Biochemist: The starting design is a 92-residue minibinder against mitochondrial succinate dehydrogenase assembly factor 2 from Spirurina.

The target sequence is: MRPHSRMLSGLGRFYSSTAVERTGEETEALRARLLYQSKKRGILENDIIIGGFAEEALSGMSREELLEYDSVINGEHMEWDLFYFMSGKKEPPKELQESAVFRRIRDYVKQKSVDVKP

The binder starts as: GPSLLQAMLQVIAEYLEENVKDEKLAEKIRNLFDNELYDLFGEAEEKGDPSLVNKKSARRVADKVINKFSNFEEHDIVRKIYRKMRELVRSQ

The predicted pose of the binder on its target:
């Protein structure tokens, strides 16, 4: 019995478990980590693209979207490969093509007209 | 068999000999990988923790090497080496 109650002065619901609070803190910690990592990629082009995207998008992402974002930017692809995929210089592999979050990054790059050519 | 370090050093040397005709470029790439791999495996040995050599640290080694170059063809060479290193990490 763990209702989320508005503390609207005495509704009979009880907010409850430490697990629920830790779940929310894990999500916000994840969001903060990803924002930090997005701005610290190690090549200027990706600091701009990934960092700029994160500043606009991460606050609105669900936990599931944040986990997908984590797998995109911190997964198996080297930073320069991510740049090539995001800028359209190289065709992304199928798993990135199918990632809704990756597609949002691609759309961000196309719409900003920011040319990150070296 | 050979240790994981020796397998990685051998795979890198073989790839460069077979695929990179510019001997100065090949030597530069090999030296960069050698330095980073000896650092990584040295840390793992010093801390007594072989799990420090994993897919994540292999990516970090490759990122340090690829960042020393600026053109697509040089990046492609490093990418191919990185994939071979990943295969070795997975197969252990």
């Amino acid at each position: 019995m763990r209702p989320h109650s508005r503390m609207l002065s005495g509704l009979g619901r009880f907010y409850s478990s430490t697990a629920v609070e830790r779940t929310g803190e894990e999500t916000e910690a994840l969001r903060a980590r990803l924002l930090y990592q997005s701005k610290k990629r190690g090549i200027l082009e990706n600091d701009i693209i990934i960092g700029g995207f994160a500043e606009e998008a991460l606050s609105g992402m669900s936990r599931e979207e944040l986990l997908e974002y984590d797998s995109v930017i911190n997964g198996e692809h080297m930073e320069w490969d991510l740049f090539y995929f995001m800028s359209g210089k190289k065709e992304p592999p199928k798993e990135l093509q199918e990632s809704a979050v990756f597609r949002r990054i691609r759309d961000y790059v196309k719409q900003k007209s920011v040319d990150v050519k070296p | 068999g050979p240790s994981l370090l020796q397998a990685m050093l051998q795979v890198i040397a073989e790839y460069l000999e077979e695929n990179v005709k510019d001997e100065k470029l090949a030597e530069k790439i090999r030296n960069l990988f050698d330095n980073e791999l000896y650092d990584l495996f040295g840390e793992a040995e010093e801390k007594g923790d072989p799990s420090l050599v994993n897919k994540k640290s292999a990516r970090r080694v490759a990122d340090k090497v690829i960042n020393k170059f600026s053109n697509f063809e040089e990046h492609d060479i490093v990418r191919k080496i990185y994939r071979k290193m990943r295969e070795l990490v997975r197969s252990q």

How does it sit?

Structural biologist: Binder helices 3 and 4 lie against a target loop carrying G75, E76, H77 and M78, and the following helix with E79, W80, D81 and Y84. All structures and effects on binding here are computed, not measured. Each variant is compared with the baseline, the best design so far.

Biochemist: Is binder substitution R59W enhancing, neutral or detrimental for affinity?

Structural biologist: Strongly detrimental, by prediction. R59, on helix 3, hydrogen-bonds to the backbone of target I73, G75 and H77 and forms a salt bridge with target E79. Tryptophan is rigid and uncharged, probably a poor match for this polar site, though the variant has no reliable placement to inspect.

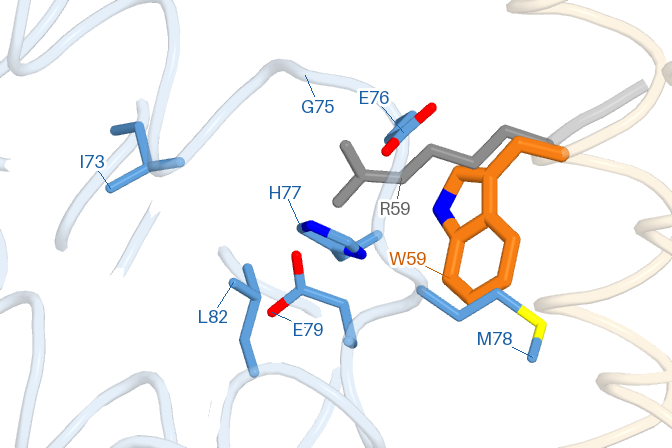
R59W overlaid on the baseline pose near target G75, H77 and E79, with the old side chain gray, the new one orange and target residues blue. The close-ups each come from a single predicted structure, whose polar contacts are dashed; the text counts only contacts that most of the models share.

Biochemist: Does H75R reduce the binder's affinity?

Structural biologist: Yes, predicted affinity falls sharply. H75, on helix 4, rests against target W80 and Y84 and hydrogen-bonds to the latter. With arginine in this design, the binding arrangement is too uncertain to show why.

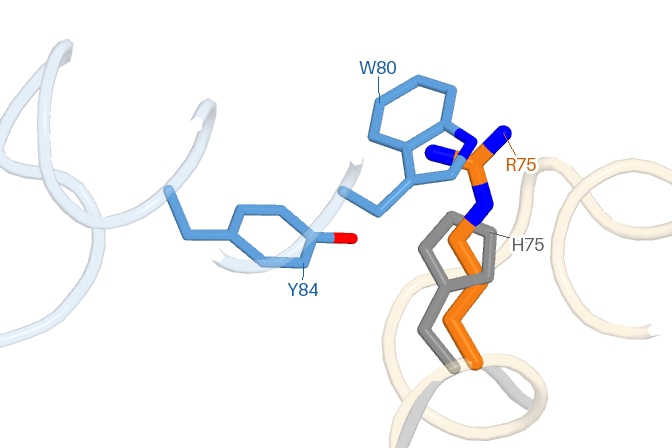
H75R overlaid on the baseline pose beside target W80 and Y84.

Biochemist: Is V78E favourable or unfavourable for binding?

Structural biologist: Very unfavourable, as modelled. Binder V78, on helix 4, only grazes target M78, and the variant cannot be placed with confidence. A charge may be costly in these nonpolar surroundings, or may disturb the binder's own packing.

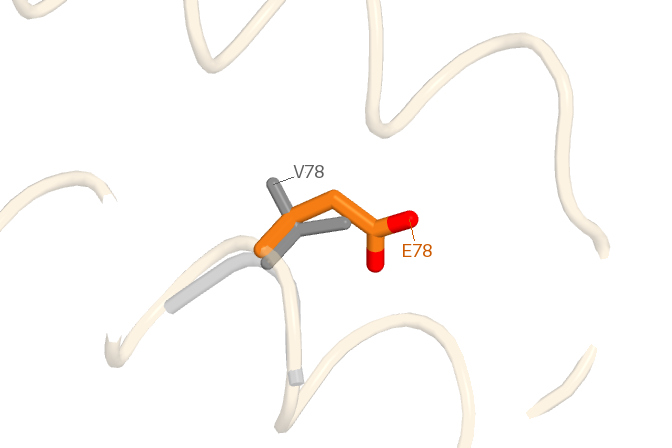
V78E overlaid on the baseline pose, with no target residue near enough to draw.

Biochemist: How would you classify R59M?

Structural biologist: Detrimental in the prediction, though less so than tryptophan. Methionine is flexible like arginine but has neither its charge nor its hydrogen-bond donors. That may be the cause, although no dependable pose emerges.

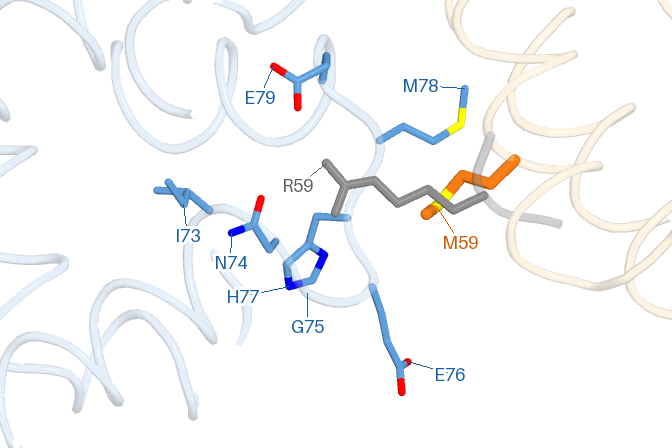
R59M beside the target stretch from I73 to E79.

Biochemist: Does Y82H weaken binding?

Structural biologist: Yes, a large loss is predicted. Y82, on helix 4, hydrogen-bonds to the backbone of target E76 and leans on target M78. Histidine may be too short to do both, but the variant's placement is unresolved.

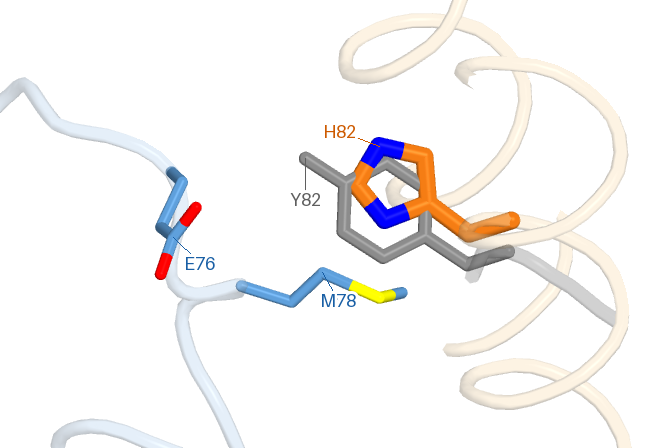
Y82H with target E76 and M78.

Biochemist: Is R79S favourable or unfavourable?

Structural biologist: Strongly favourable by prediction, so it enters the baseline. R79, on helix 4, touches target M78 and forms a salt bridge with target D81, but sits near the target's positive K90. Serine hydrogen-bonds to D81 instead. Binder D76 gains a salt bridge with K90 and binder F72 meets target K89, while binder R59 loses its bond to target I73. Relieving repulsion and crowding plausibly outweighs the losses.

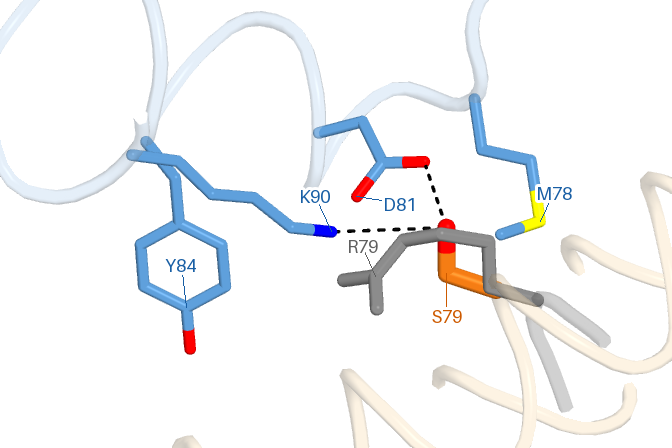
R79S among target M78, D81, Y84 and K90.

Biochemist: Does R59K reduce affinity?

Structural biologist: No, it raises predicted affinity and is carried forward. Lysine keeps the hydrogen bonds to the backbone of target G75 and H77. It gives up packing against H77 and the salt bridge with target E79, but also escapes the like charge of target R41. A less bulky positive group may simply fit better.

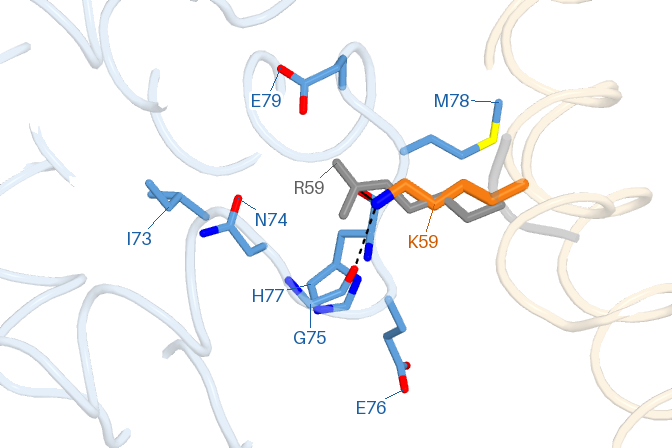
R59K beside target G75, H77 and E79.

Biochemist: Is H75L enhancing, neutral or detrimental?

Structural biologist: Severely detrimental, as computed. Leucine cannot supply histidine's hydrogen bond to target Y84 or present a flat face to target W80. Either could matter, but there is no trustworthy pose to check.

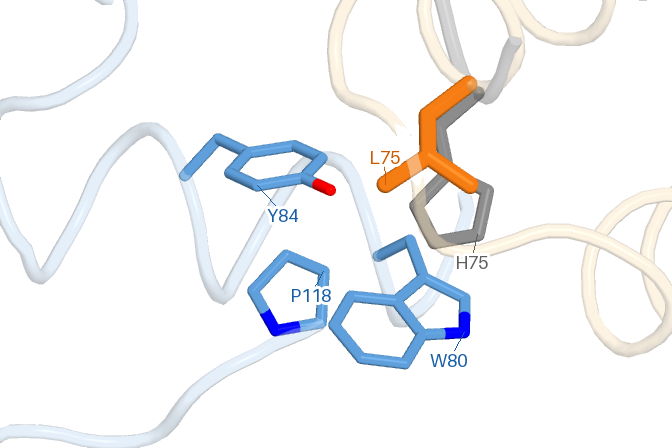
H75L overlaid on the baseline pose near target W80, Y84 and P118.

Biochemist: Does I66A cost any affinity?

Structural biologist: No, predicted binding improves, and it joins R79S/R59K in the baseline. I66, on helix 3, presses against target M78 and W80, which alanine scarcely reaches. Binder K59 also loses its hydrogen bonds to the target backbone. These contacts do not explain the gain.

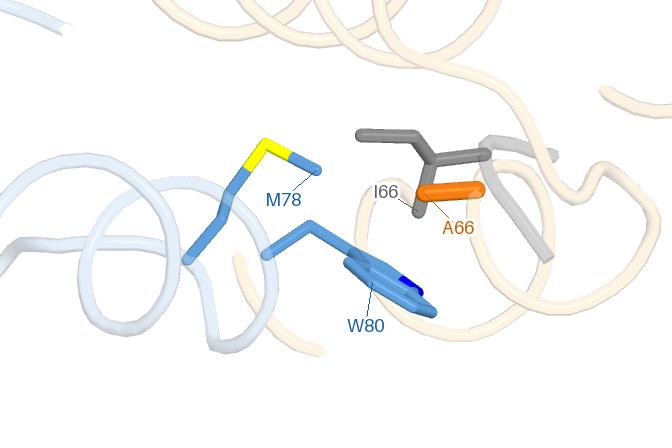
I66A with target M78 and W80.

Biochemist: Would you call F72I favourable or unfavourable?

Structural biologist: Neither; the prediction looks neutral, so F72 stays. From helix 4, it contacts target Y84, K89 and K90. Isoleucine loses K89, keeps the others and adds a backbone hydrogen bond with Y84, suggesting that an aromatic ring is optional here.

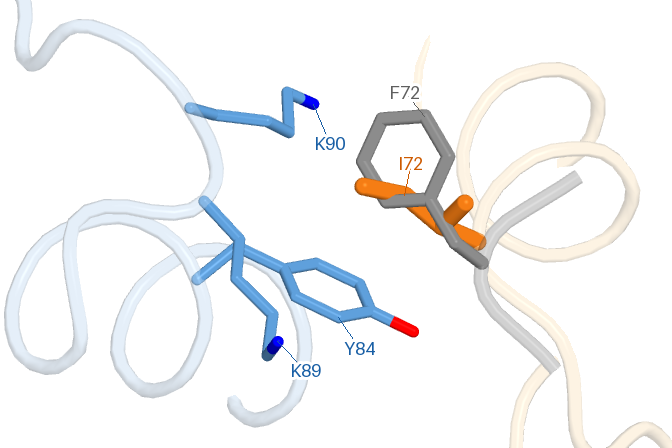
F72I with target Y84, K89 and K90.

Biochemist: How does D63W affect affinity?

Structural biologist: It is predicted to be detrimental. D63, on helix 3, fits against target M78 and E79 and hydrogen-bonds to the E79 backbone. Tryptophan instead touches target G42 and bonds to its backbone. Binder K59 shifts its contacts, and binder A62 loses M78. The new interactions apparently fail to replace the old.

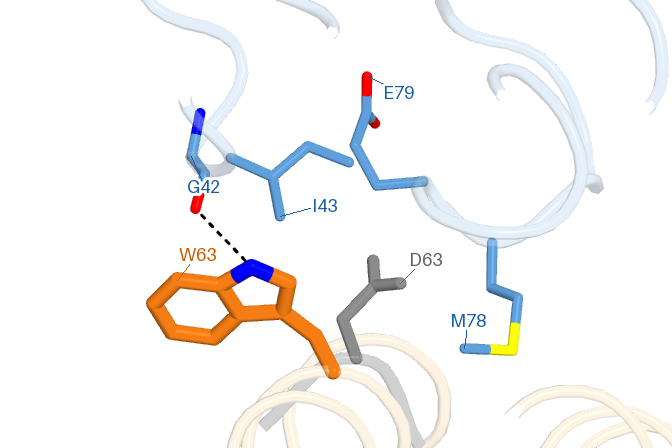
D63W among target G42, I43, M78 and E79.

Biochemist: Does A62S reduce affinity?

Structural biologist: No, it leaves computed affinity about as it is, and is not kept. Alanine and serine both nestle against target M78 from helix 3, so small size may matter more here than polarity.

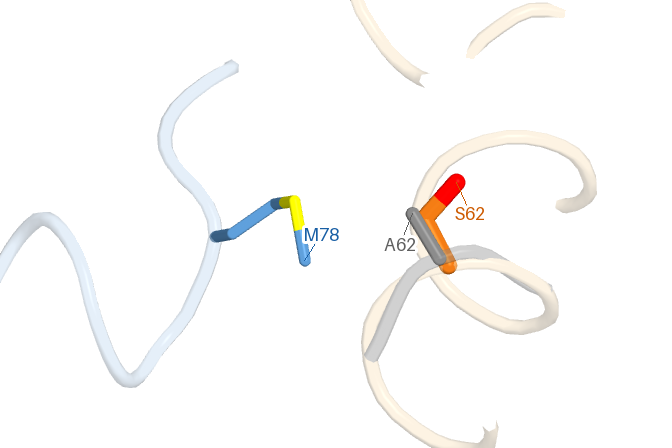
A62S beside target M78.

Biochemist: Does D63Y help or hurt binding?

Structural biologist: It hurts, in the prediction. Tyrosine still touches target E79, but its hydrogen bond goes to the backbone of target G42. Binder positions 62, 63 and 82 lose contact with target M78, although binder K59 gains it. As with tryptophan, a large ring seems to unsettle the fit around that methionine.

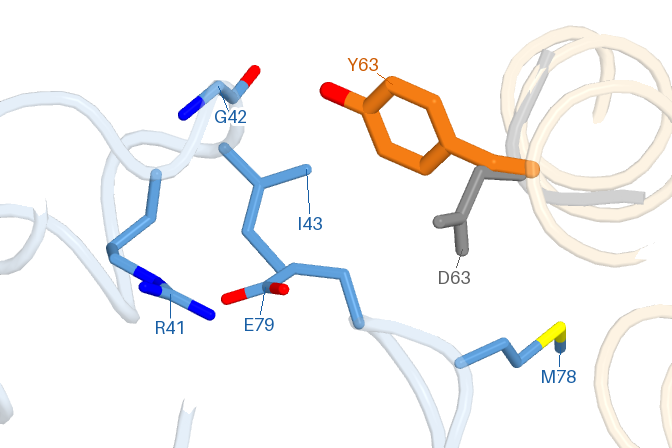
D63Y among target R41, G42, I43, M78 and E79.

Biochemist: How would you classify N71W?

Structural biologist: Neutral, as modelled, and the baseline stands. This binder loop position only brushes target Y84 with either side chain, so the larger surface finds little to contact. Elsewhere, binder K59 trades target H77 for M78 and regains its bond to the target G75 backbone.

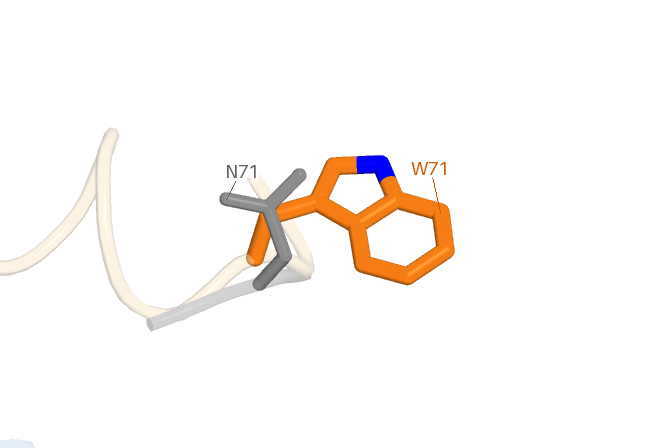
N71W, with no target residue near enough to draw.

Biochemist: Does R86E lower affinity?

Structural biologist: No, predicted affinity is about unchanged, and R86 is retained. On helix 4, it lies against target E76 and forms a salt bridge with it, whereas glutamate puts a like charge there. Binder K59 rearranges as in N71W. The contacts do not readily explain this tolerance; perhaps water screens these charges.

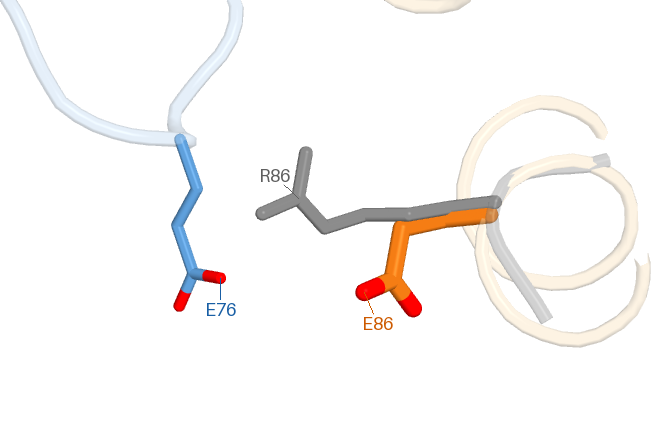
R86E beside target E76.

Biochemist: Is D76P favourable or unfavourable?

Structural biologist: Highly unfavourable, by prediction. Binder D76 forms a salt bridge with target K90, while proline makes no consistent contact. Binder F72 also loses K90, and target W80 hydrogen-bonds to binder H75 in place of binder N67. Proline lacks a backbone amide hydrogen and may distort helix 4, so the lost charge need not be the whole cause.

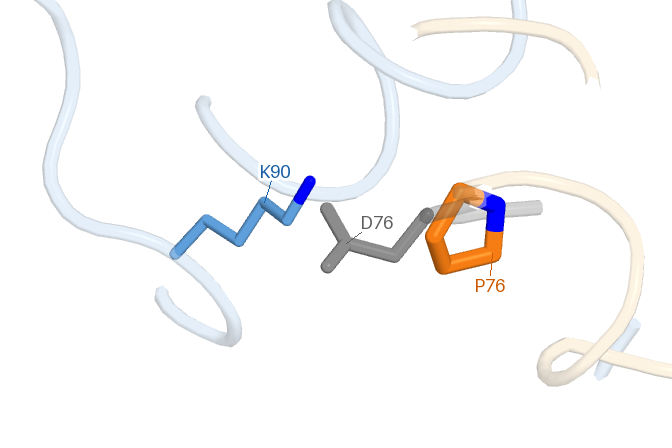
D76P beside target K90.

Biochemist: Is H75V enhancing, neutral or detrimental?

Structural biologist: Detrimental, with a large predicted loss and no well-defined binding mode. Short, branched valine probably cannot span target W80 and Y84 as histidine does, and its side chain cannot hydrogen-bond.

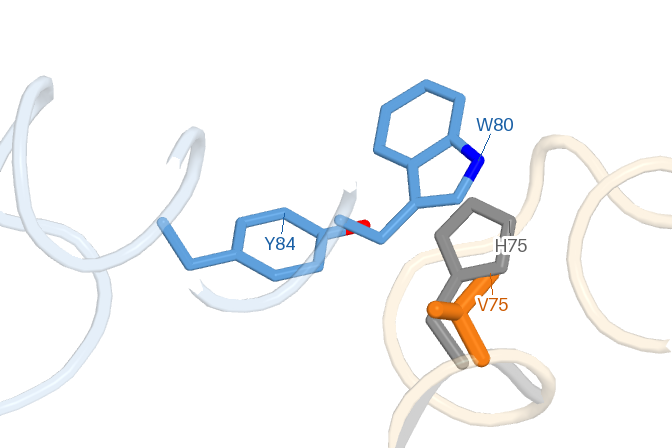
H75V overlaid on the baseline pose beside target W80 and Y84.

Biochemist: Does H75M reduce affinity?

Structural biologist: Yes, modelled affinity drops steeply. Methionine keeps contact with target W80 but loses both the packing and the hydrogen bond with target Y84. Binder F72 also loses target K90, while binder K59 regains its bond to target G75. Hydrophobic contact with W80 alone appears insufficient.

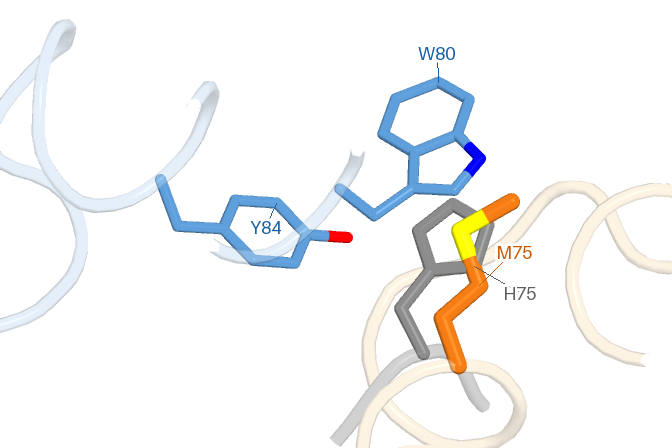
H75M with target W80 and Y84.

Biochemist: On the current baseline, is H75R favourable or unfavourable?

Structural biologist: Neither; here it is predicted to be neutral, and histidine stays. Arginine keeps contact with target W80 and Y84, including the Y84 hydrogen bond. Elsewhere, binder K59 shifts, binder D76 nears the like charge of target D81, and binder R86 loses its salt bridge. The same substitution fares far worse in the starting design. Removing nearby binder R79 may make another arginine tolerable, but the backgrounds also differ at 59 and 66, so the cause is not isolated.

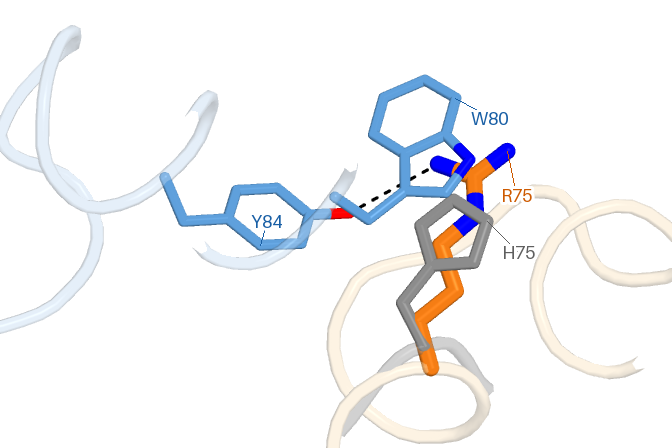
H75R with target W80 and Y84.

Biochemist: Which design ranks best overall?

Structural biologist: R59K/I66A/R79S, which has a confidently modelled interface and is predicted to bind far better than the start.

Its sequence is: GPSLLQAMLQVIAEYLEENVKDEKLAEKIRNLFDNELYDLFGEAEEKGDPSLVNKKSAKRVADKVANKFSNFEEHDIVSKIYRKMRELVRSQ

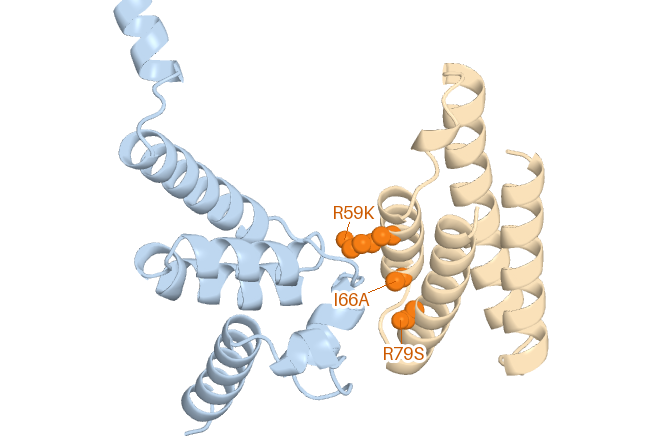
The final complex, with the target pale blue, the binder pale orange and the R59K/I66A/R79S side chains as orange spheres.

Biochemist: What does this target want from a binder?

Structural biologist: The predictions favour a close fit around target M78, W80 and Y84, supported by hydrogen bonds. Binder A62, D63, V78 and Y82 surround M78, with D63 and Y82 also bonding to the target backbone. Binder N67 bonds to W80, and either phenylalanine or isoleucine at 72 covers Y84. Binder position 75 appears to need a side chain that reaches both rings and hydrogen-bonds to Y84: histidine, or arginine in a suitable background.

They also favour lysine at binder position 59, alanine at 66, and serine at 79 facing target D81, with binder D76 paired to target K90. Binder R83 and R86 meet target E76, though the R86 salt bridge looks dispensable. On the binder, they argue against hydrophobic replacements at 59 or 75, large aromatics at 63, proline at 76, glutamate at 78, histidine at 82, and arginine at 79, close to the target's K90.